User: A proline stands in a loop between a helix and a strand at this site on a transcriptional regulator from Oceanicaulis. How does my 94-residue minibinder meet it?

The target sequence is MTQPAEAFRHPDRLKLCAFLSPLEEADFQSLKDFVGVSDALMSKHLKALESLGLVKTEKRKHEGRQRTWVSLTREGRAALTDHINHLKSLIDMAGS

The starting binder is GIKFREKYAKKYEKAVKKIIKKYLKNPEKFAEALSELFKSSDEDVAFLLGFSFYVEFLLKGEVKEGKISKKKYKKFLKALEKVREKILKKEKKQ

Predicted starting complex, target first:
């Protein structure tokens, strides 16, 4: 099992990355509201995912305020798809 | 803020919002409509799962606005899990 697959075993991290897949980017607050976790826990998730190269964060000023924007990297998209295909394979074996 | 990757991703956003508004009283018909939308899509599994979670987020908003009860929300979540199962079982050669 690879390091990216291990990260996706965290339900919040899998949910976060799946949510990002149809998006170019989303800001920190939108992701936090979606996943329903504290600032501290969301930051921990993003730091873990970024350290694996699965997401990228960028701080940008907007109307005098600094916002953290998050996007899924090309590597992150590939790893997510591989993980989901692996899950589909397991479900097919169990359901058949 | 949310920024969709492609203009047709906004098309799916519109479609899921319409489905939610139309079937807010009927979780089974909601799940049928959403499954048909995703079944006919040529998007990959990660994209479809992402939109299913976005639908969950929108339903959470309906609870906060008092438009559905927490009990009904749980029924929608169970129906949505069936949609996700269909996404994961969907045979796609892309």
């Amino acid at each position: 099992m690879t390091q990216p697959a291990e990260a996706f075993r965290h339900p919040d991290r899998l949910k976060l990355c799946a949510f990002l897949s149809p998006l170019e980017e989303a800001d920190f607050q939108s992701l936090k509201d979606f996943v329903g976790v504290s600032d501290a826990l969301m930051s921990k998730h993003l730091k873990a995912l970024e350290s694996l190269g699965l997401v990228k964060t960028e701080k940008r000023k907007h109307e005098g305020r600094q916002r953290t924007w998050v996007s899924l990297t090309r590597e992150g998209r590939a790893a997510l798809t591989d993980h989901i295909n692996h899950l589909k394979s397991l479900i097919d074996m169990a359901g058949s | 803020g949310i920024k969709f990757r492609e203009k047709y991703a906004k098309k799916y956003e519109k479609a899921v919002k319409k489905i939610i508004k139309k079937y807010l009283k009927n979780p089974e018909k909601f799940a049928e409509a959403l499954s048909e939308l995703f079944k006919s899509s040529d998007e990959d599994v990660a994209f479809l799962l992402g939109f299913s979670f976005y639908v969950e987020f929108l339903l959470k908003g309906e609870v906060k606005e008092g438009k559905i009860s927490k009990k009904k929300y749980k029924k929608f979540l169970k129906a949505l899990e069936k949609v996700r199962e269909k996404i994961l079982k969907k045979e796609k050669k892309q």

Advisor: All structures and changes in binding described here are computed, not measured. That proline, target Pro22, touches binder Arg5, Phe47 and Phe51. The binder's first strand pairs with the target backbone at Glu24 and Glu25, while its third helix lies against target Ala18, Phe19, Phe34 and Ile84. Each mutant is built on and compared with the template, the best binder so far.

User: Would p.Gly50Asn/p.Leu88Phe be a step backward for this binder?

Advisor: Yes, predicted binding worsens greatly. Binder Gly50, in helix 3, grazes target Ala18, Phe19, Ser21 and Pro22, and binder Leu88, in helix 4, meets target Lys88. The mutant cannot be placed reliably on the target. Asparagine may not fit where glycine does, but either mutation could be responsible.

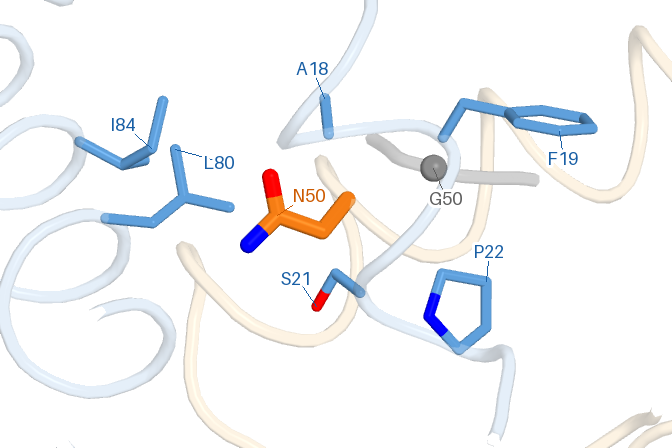
Binder p.Gly50Asn is shown with the old residue in gray, the new in orange, and target Ala18, Phe19, Ser21 and Pro22 in blue. Here and below, any dashes link polar atoms that lie close in one sampled model; a bond that most other predictions lack is treated as absent in the text.

User: Would p.Arg5Ser bind any differently from the template?

Advisor: Yes, more weakly, by prediction. In the loop after the binder's first strand, Arg5 makes a backbone hydrogen bond with target Pro22 and lies along Pro22, Leu23, Glu24 and Arg77. Serine keeps only the Glu24 contact, and binder Glu56 loses its salt bridge to target Lys15. The long side chain seems useful despite the like charge on target Arg77.

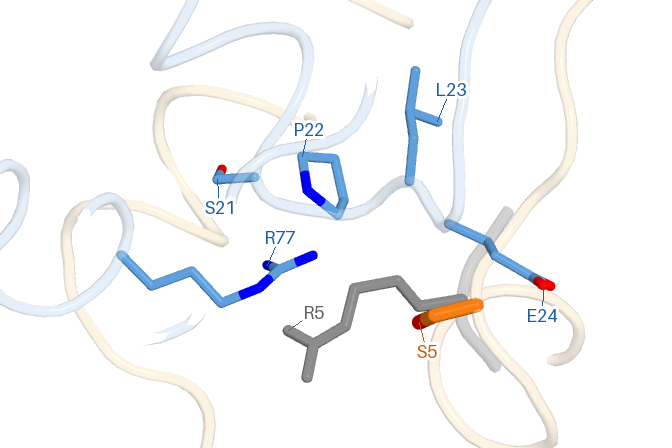
Binder p.Arg5Ser is shown with target Pro22, Leu23, Glu24 and Arg77.

User: Does p.Tyr54Lys reduce affinity for the target?

Advisor: Yes, computed affinity falls sharply. Binder Tyr54, in helix 3, rests against target Phe19, and with lysine no dependable complex emerges. Placing a charge against that nonpolar ring is probably costly.

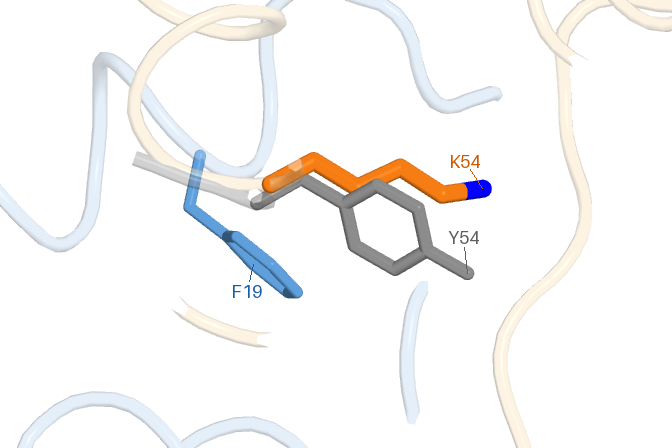
Binder p.Tyr54Lys is shown beside target Phe19.

User: Is the p.Leu49Ile mutant a better binder than the template?

Advisor: No, they are predicted to be on par. Both side chains reach from helix 3 to target Ile84, and their similar size and greasiness probably make them interchangeable here. Leucine stays.

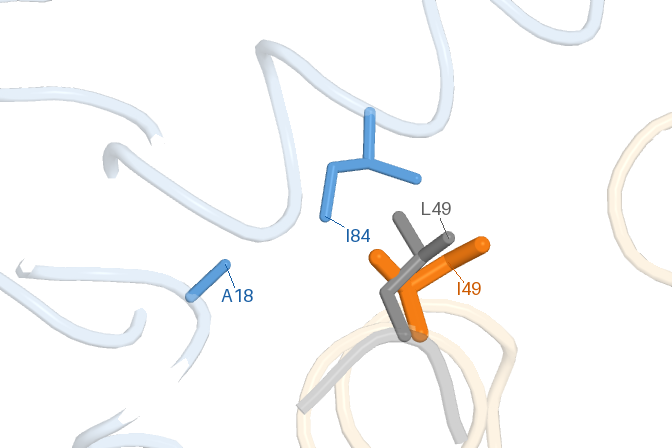
Binder p.Leu49Ile is shown with target Ala18 and Ile84.

User: Will the target be bound less tightly after p.Gly50Asn/p.Phe51Ile?

Advisor: Yes, far less tightly in the prediction. Binder Phe51, in helix 3, touches target Pro22 in the template, but the mutant has no trustworthy bound arrangement. Both mutants carrying Asn50 fare badly, which suggests crowding there, although neither isolates that mutation.

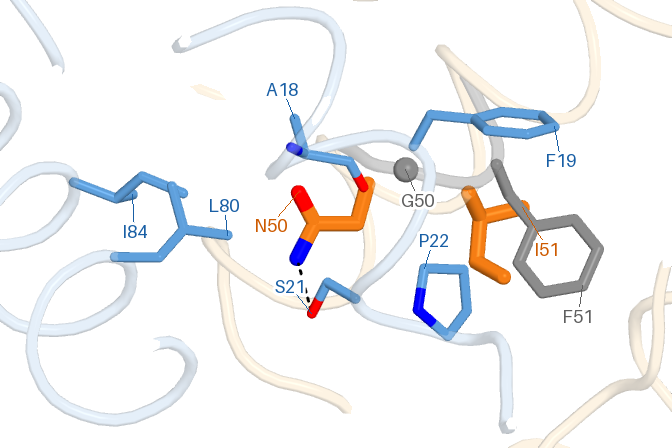
Binder p.Gly50Asn/p.Phe51Ile is shown with target Ala18, Phe19, Ser21 and Pro22.

User: Would p.Phe4Met be a step backward?

Advisor: No, a predicted step forward, and it becomes the template. On the binder's first strand, Phe4 touches target Leu23, whereas methionine meets Pro22. Binder Tyr8 also gains contact with target Pro22, and binder Ile2 with target Ala26, though binder Tyr54 leaves target Phe19. A flexible side chain may let the binder settle more closely around the proline.

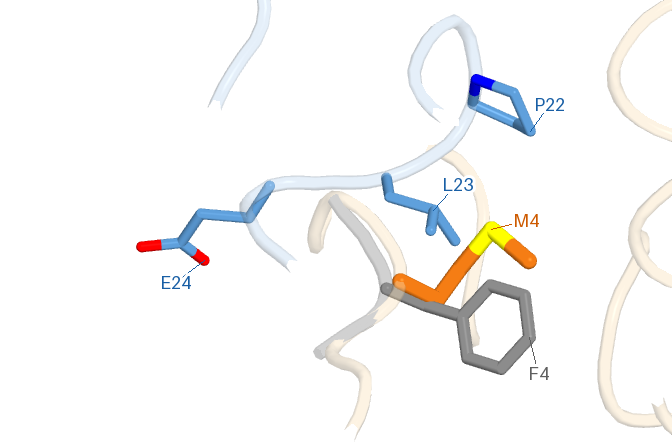
Binder p.Phe4Met is shown with target Pro22, Leu23 and Glu24.

User: Would p.Ile2Phe bind any differently from this template?

Advisor: Yes, it is expected to bind more weakly. Binder Ile2, on the same strand, nestles among target Phe19, Leu23 and Ala26. Phenylalanine loses the Phe19 contact, and binder Phe53 parts from target Lys15 and Phe19. The ring may be too bulky for strand and helix to share this patch.

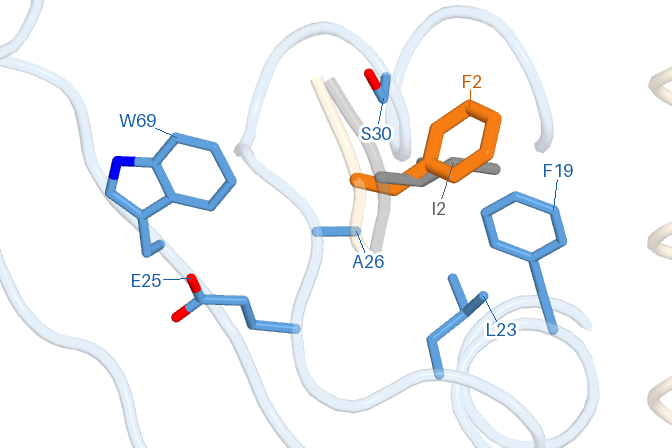
Binder p.Ile2Phe is shown with target Phe19, Leu23 and Ala26.

User: Does p.Arg5Asp/p.Phe53Trp reduce affinity?

Advisor: Yes, modelled affinity decreases. Binder Asp5 keeps the backbone bond to target Pro22 but loses arginine's packing and forms no salt bridge with target Arg77. In helix 3, binder Trp53 retains target Lys15, Ala18 and Phe34 but gives up Phe19. Either loss could matter.

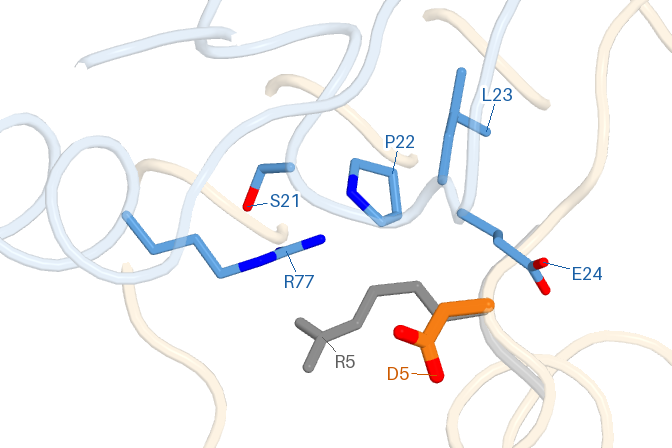
Binder p.Arg5Asp is shown with target Pro22, Leu23, Glu24 and Arg77.

User: Is p.Lys89Asp a better binder than the template?

Advisor: No, it is predicted to be poorer. Binder Lys89, in helix 4, only brushes target Lys88. Aspartate finds no lasting partner despite its complementary charge, and binder Lys90 loses its backbone hydrogen bond to target Lys88. Aspartate may unsettle the end of the helix, though the contacts leave the cause uncertain.

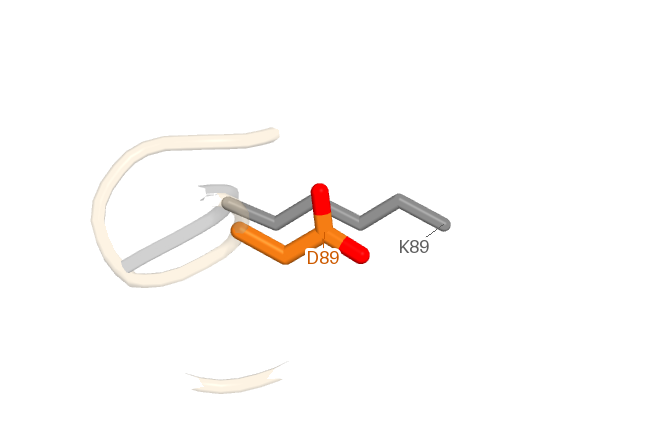
Binder p.Lys89Asp is shown with no target residue near enough to draw.

User: Will the target be held less tightly after p.Ala46Pro?

Advisor: No, about equally tightly, as modelled. Binder Ala46, early in helix 3, touches target Thr81. Proline adds target Ile84, but binder Val45 loses that same partner, so the changes may cancel. A helix's first turn often tolerates proline. The template keeps alanine.

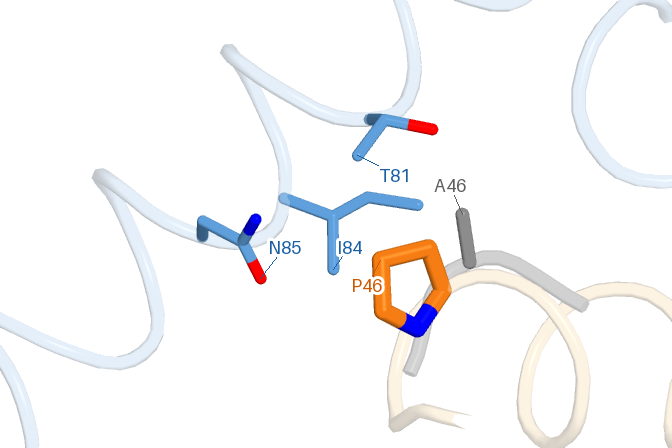
Binder p.Ala46Pro is shown with target Thr81, Ile84 and Asn85.

User: Would p.Arg5Met/p.Val45Leu be a step backward?

Advisor: No, the prediction is more like standing still, so neither is kept. Binder Met5 preserves arginine's backbone bond and packing without putting a positive charge near target Arg77. Binder Leu45, in helix 3, meets target Ile84 and Lys88 as valine does. This suggests that reach matters more than charge at binder position 5.

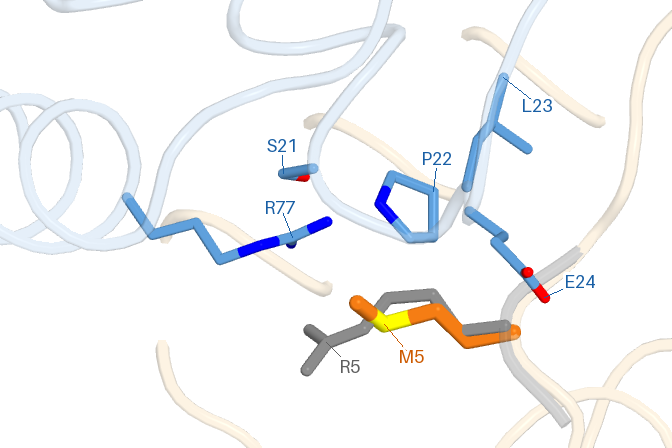
Binder p.Arg5Met is shown with target Pro22, Leu23, Glu24 and Arg77.

User: Would p.Ala46Val bind any differently?

Advisor: Yes, more strongly by prediction, making it the new template. Where alanine touches only target Thr81, valine also reaches Arg77, Leu80 and Ile84, and its backbone hydrogen-bonds to target Ser21. The branched, nonpolar side chain appears to fill spare room against the target helix.

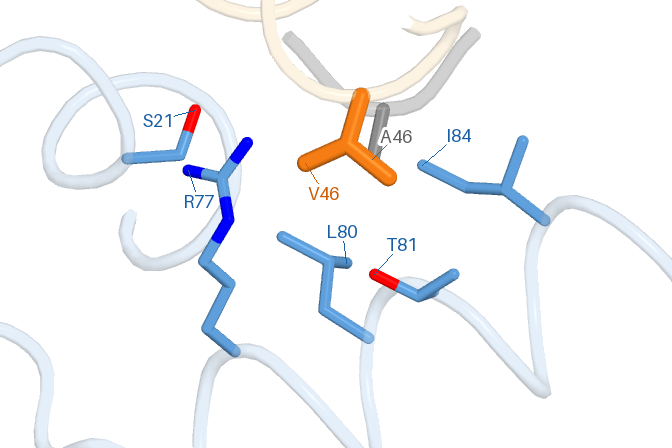
Binder p.Ala46Val is shown with target Ser21, Arg77, Leu80, Thr81 and Ile84.

User: Does p.Arg5Lys/p.Tyr54Val reduce affinity?

Advisor: No, computed affinity increases, and both mutations enter the template. Binder Lys5 keeps arginine's packing and backbone bond to target Pro22, though it loses a hydrogen bond to target Leu23 and sits near the like charge of Arg77. Binder Val54 touches target Phe19 and Leu23 just as tyrosine does, so a ring seems unnecessary there. The contacts do not explain the gain, and neither mutation can be credited alone.

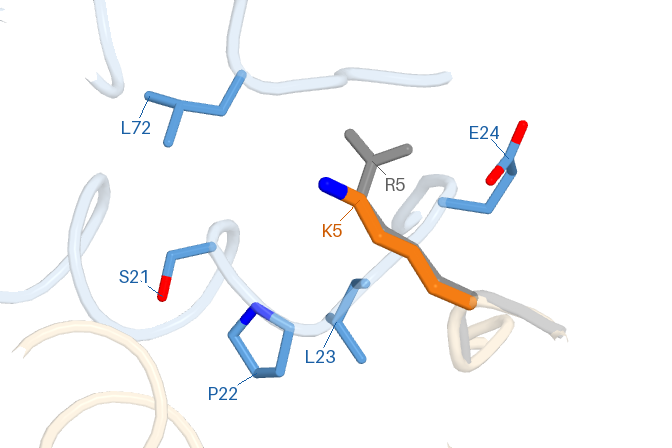
Binder p.Arg5Lys is shown with target Pro22, Leu23 and Glu24.

User: Is p.Glu56Asp/p.Lys89Met a better binder than that template?

Advisor: No, they are modelled as on par, and the template stands. In helix 3, the shorter binder Asp56 loses the salt bridge to target Lys15 and only skims Phe34. Binder Met89, like lysine, just grazes target Ile91. The bridge may be dispensable, unless methionine compensates in some unseen way.

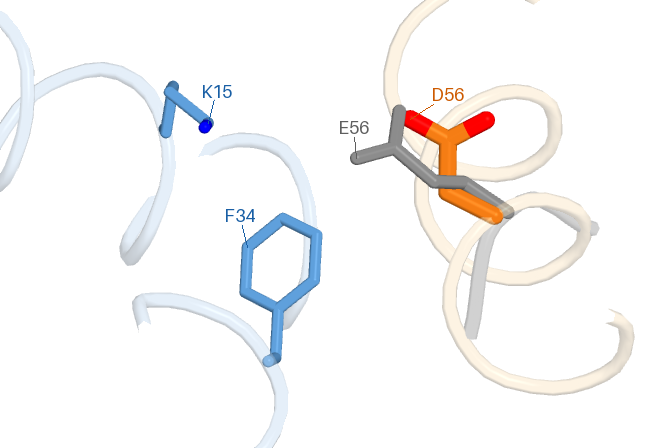
Binder p.Glu56Asp is shown with target Lys15 and Phe34.

User: Will the target be bound less tightly after p.Val46Pro?

Advisor: Yes, looser binding is predicted, so valine stays. Proline keeps target Thr81 and Ile84 but loses Arg77, Leu80 and the backbone bond to Ser21. Binder Val45 again loses target Ile84. Proline's ring and lack of an amide hydrogen may limit it, so that it matches alanine but falls short of valine.

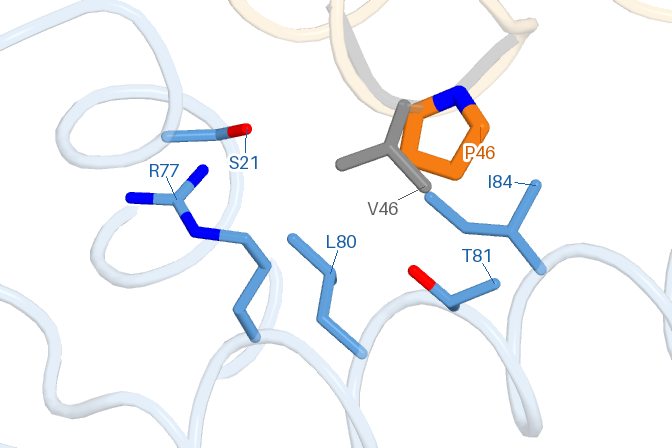
Binder p.Val46Pro is shown with target Ser21, Arg77, Leu80, Thr81 and Ile84.

User: Would p.Lys3Gln/p.Phe53Tyr be a step backward?

Advisor: No, predicted binding stays about level, and neither is adopted. Binder residue 3 pairs with target Glu24 and Glu25 through its backbone, which glutamine also supplies. Binder Tyr53 keeps phenylalanine's contacts with target Lys15, Ala18, Phe19 and Phe34, so the added hydroxyl seems tolerated.

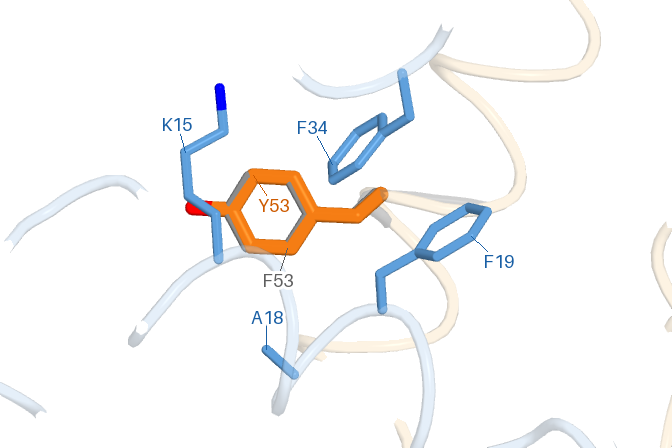
Binder p.Phe53Tyr is shown with target Lys15, Ala18, Phe19 and Phe34.

User: Would p.Ala9Met bind any differently?

Advisor: No, essentially no differently in the prediction. Neither side chain makes lasting contact with the target from this spot in binder helix 1, which probably explains the indifference. Alanine stays.

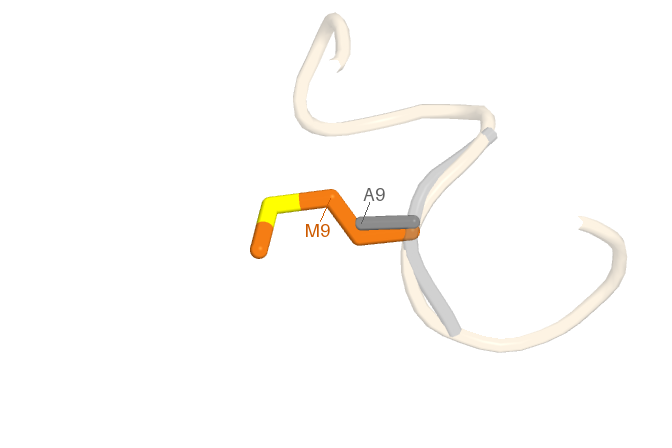
Binder p.Ala9Met is shown with no target residue near enough to draw.

User: Which design is best overall?

Advisor: The template carrying p.Phe4Met/p.Arg5Lys/p.Ala46Val/p.Tyr54Val, which is predicted to bind far better than the starting binder.

Its sequence is GIKMKEKYAKKYEKAVKKIIKKYLKNPEKFAEALSELFKSSDEDVVFLLGFSFVVEFLLKGEVKEGKISKKKYKKFLKALEKVREKILKKEKKQ

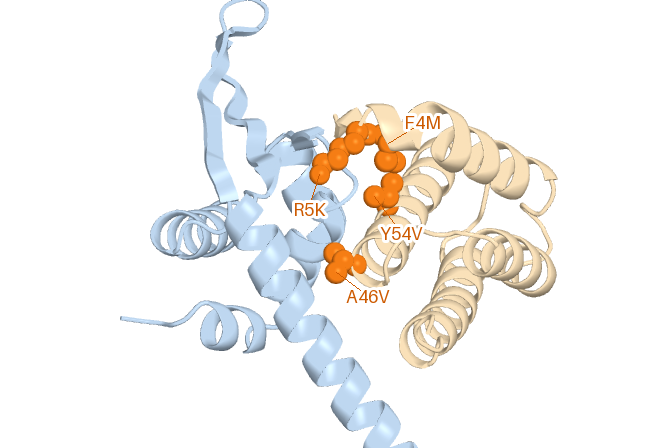
The whole final complex shows the target in pale blue and the binder in pale orange, with side chains that differ from the start as orange spheres.

User: What does this target want from a binder?

Advisor: The predictions favor a binder strand paired with the backbone of target Glu24 and Glu25, with nonpolar side chains around target Phe19, Pro22 and Leu23. On the binder, that means isoleucine at 2 and methionine at 4 in preference to phenylalanine, followed by a long side chain at 5, such as lysine, arginine or methionine.

Along binder helix 3, they favor valine at 46 against target Leu80, Thr81 and Ile84, and leucine or isoleucine at 49. They also support keeping binder Gly50, with phenylalanine or tyrosine at 53 and a hydrophobic residue such as valine at 54, both facing target Phe19. Binder Phe47 covers target Pro22 and binder Phe57 covers target Phe34, while binder Asp44 and Lys64 form salt bridges with target Arg77 and Asp33, though no mutant tests these positions.

On the binder, the predictions argue against lysine at 54, short side chains at 5, aspartate at 89, proline in place of Val46 and, probably, added bulk at 50. Overall, they favor close nonpolar fit more consistently than matching charges.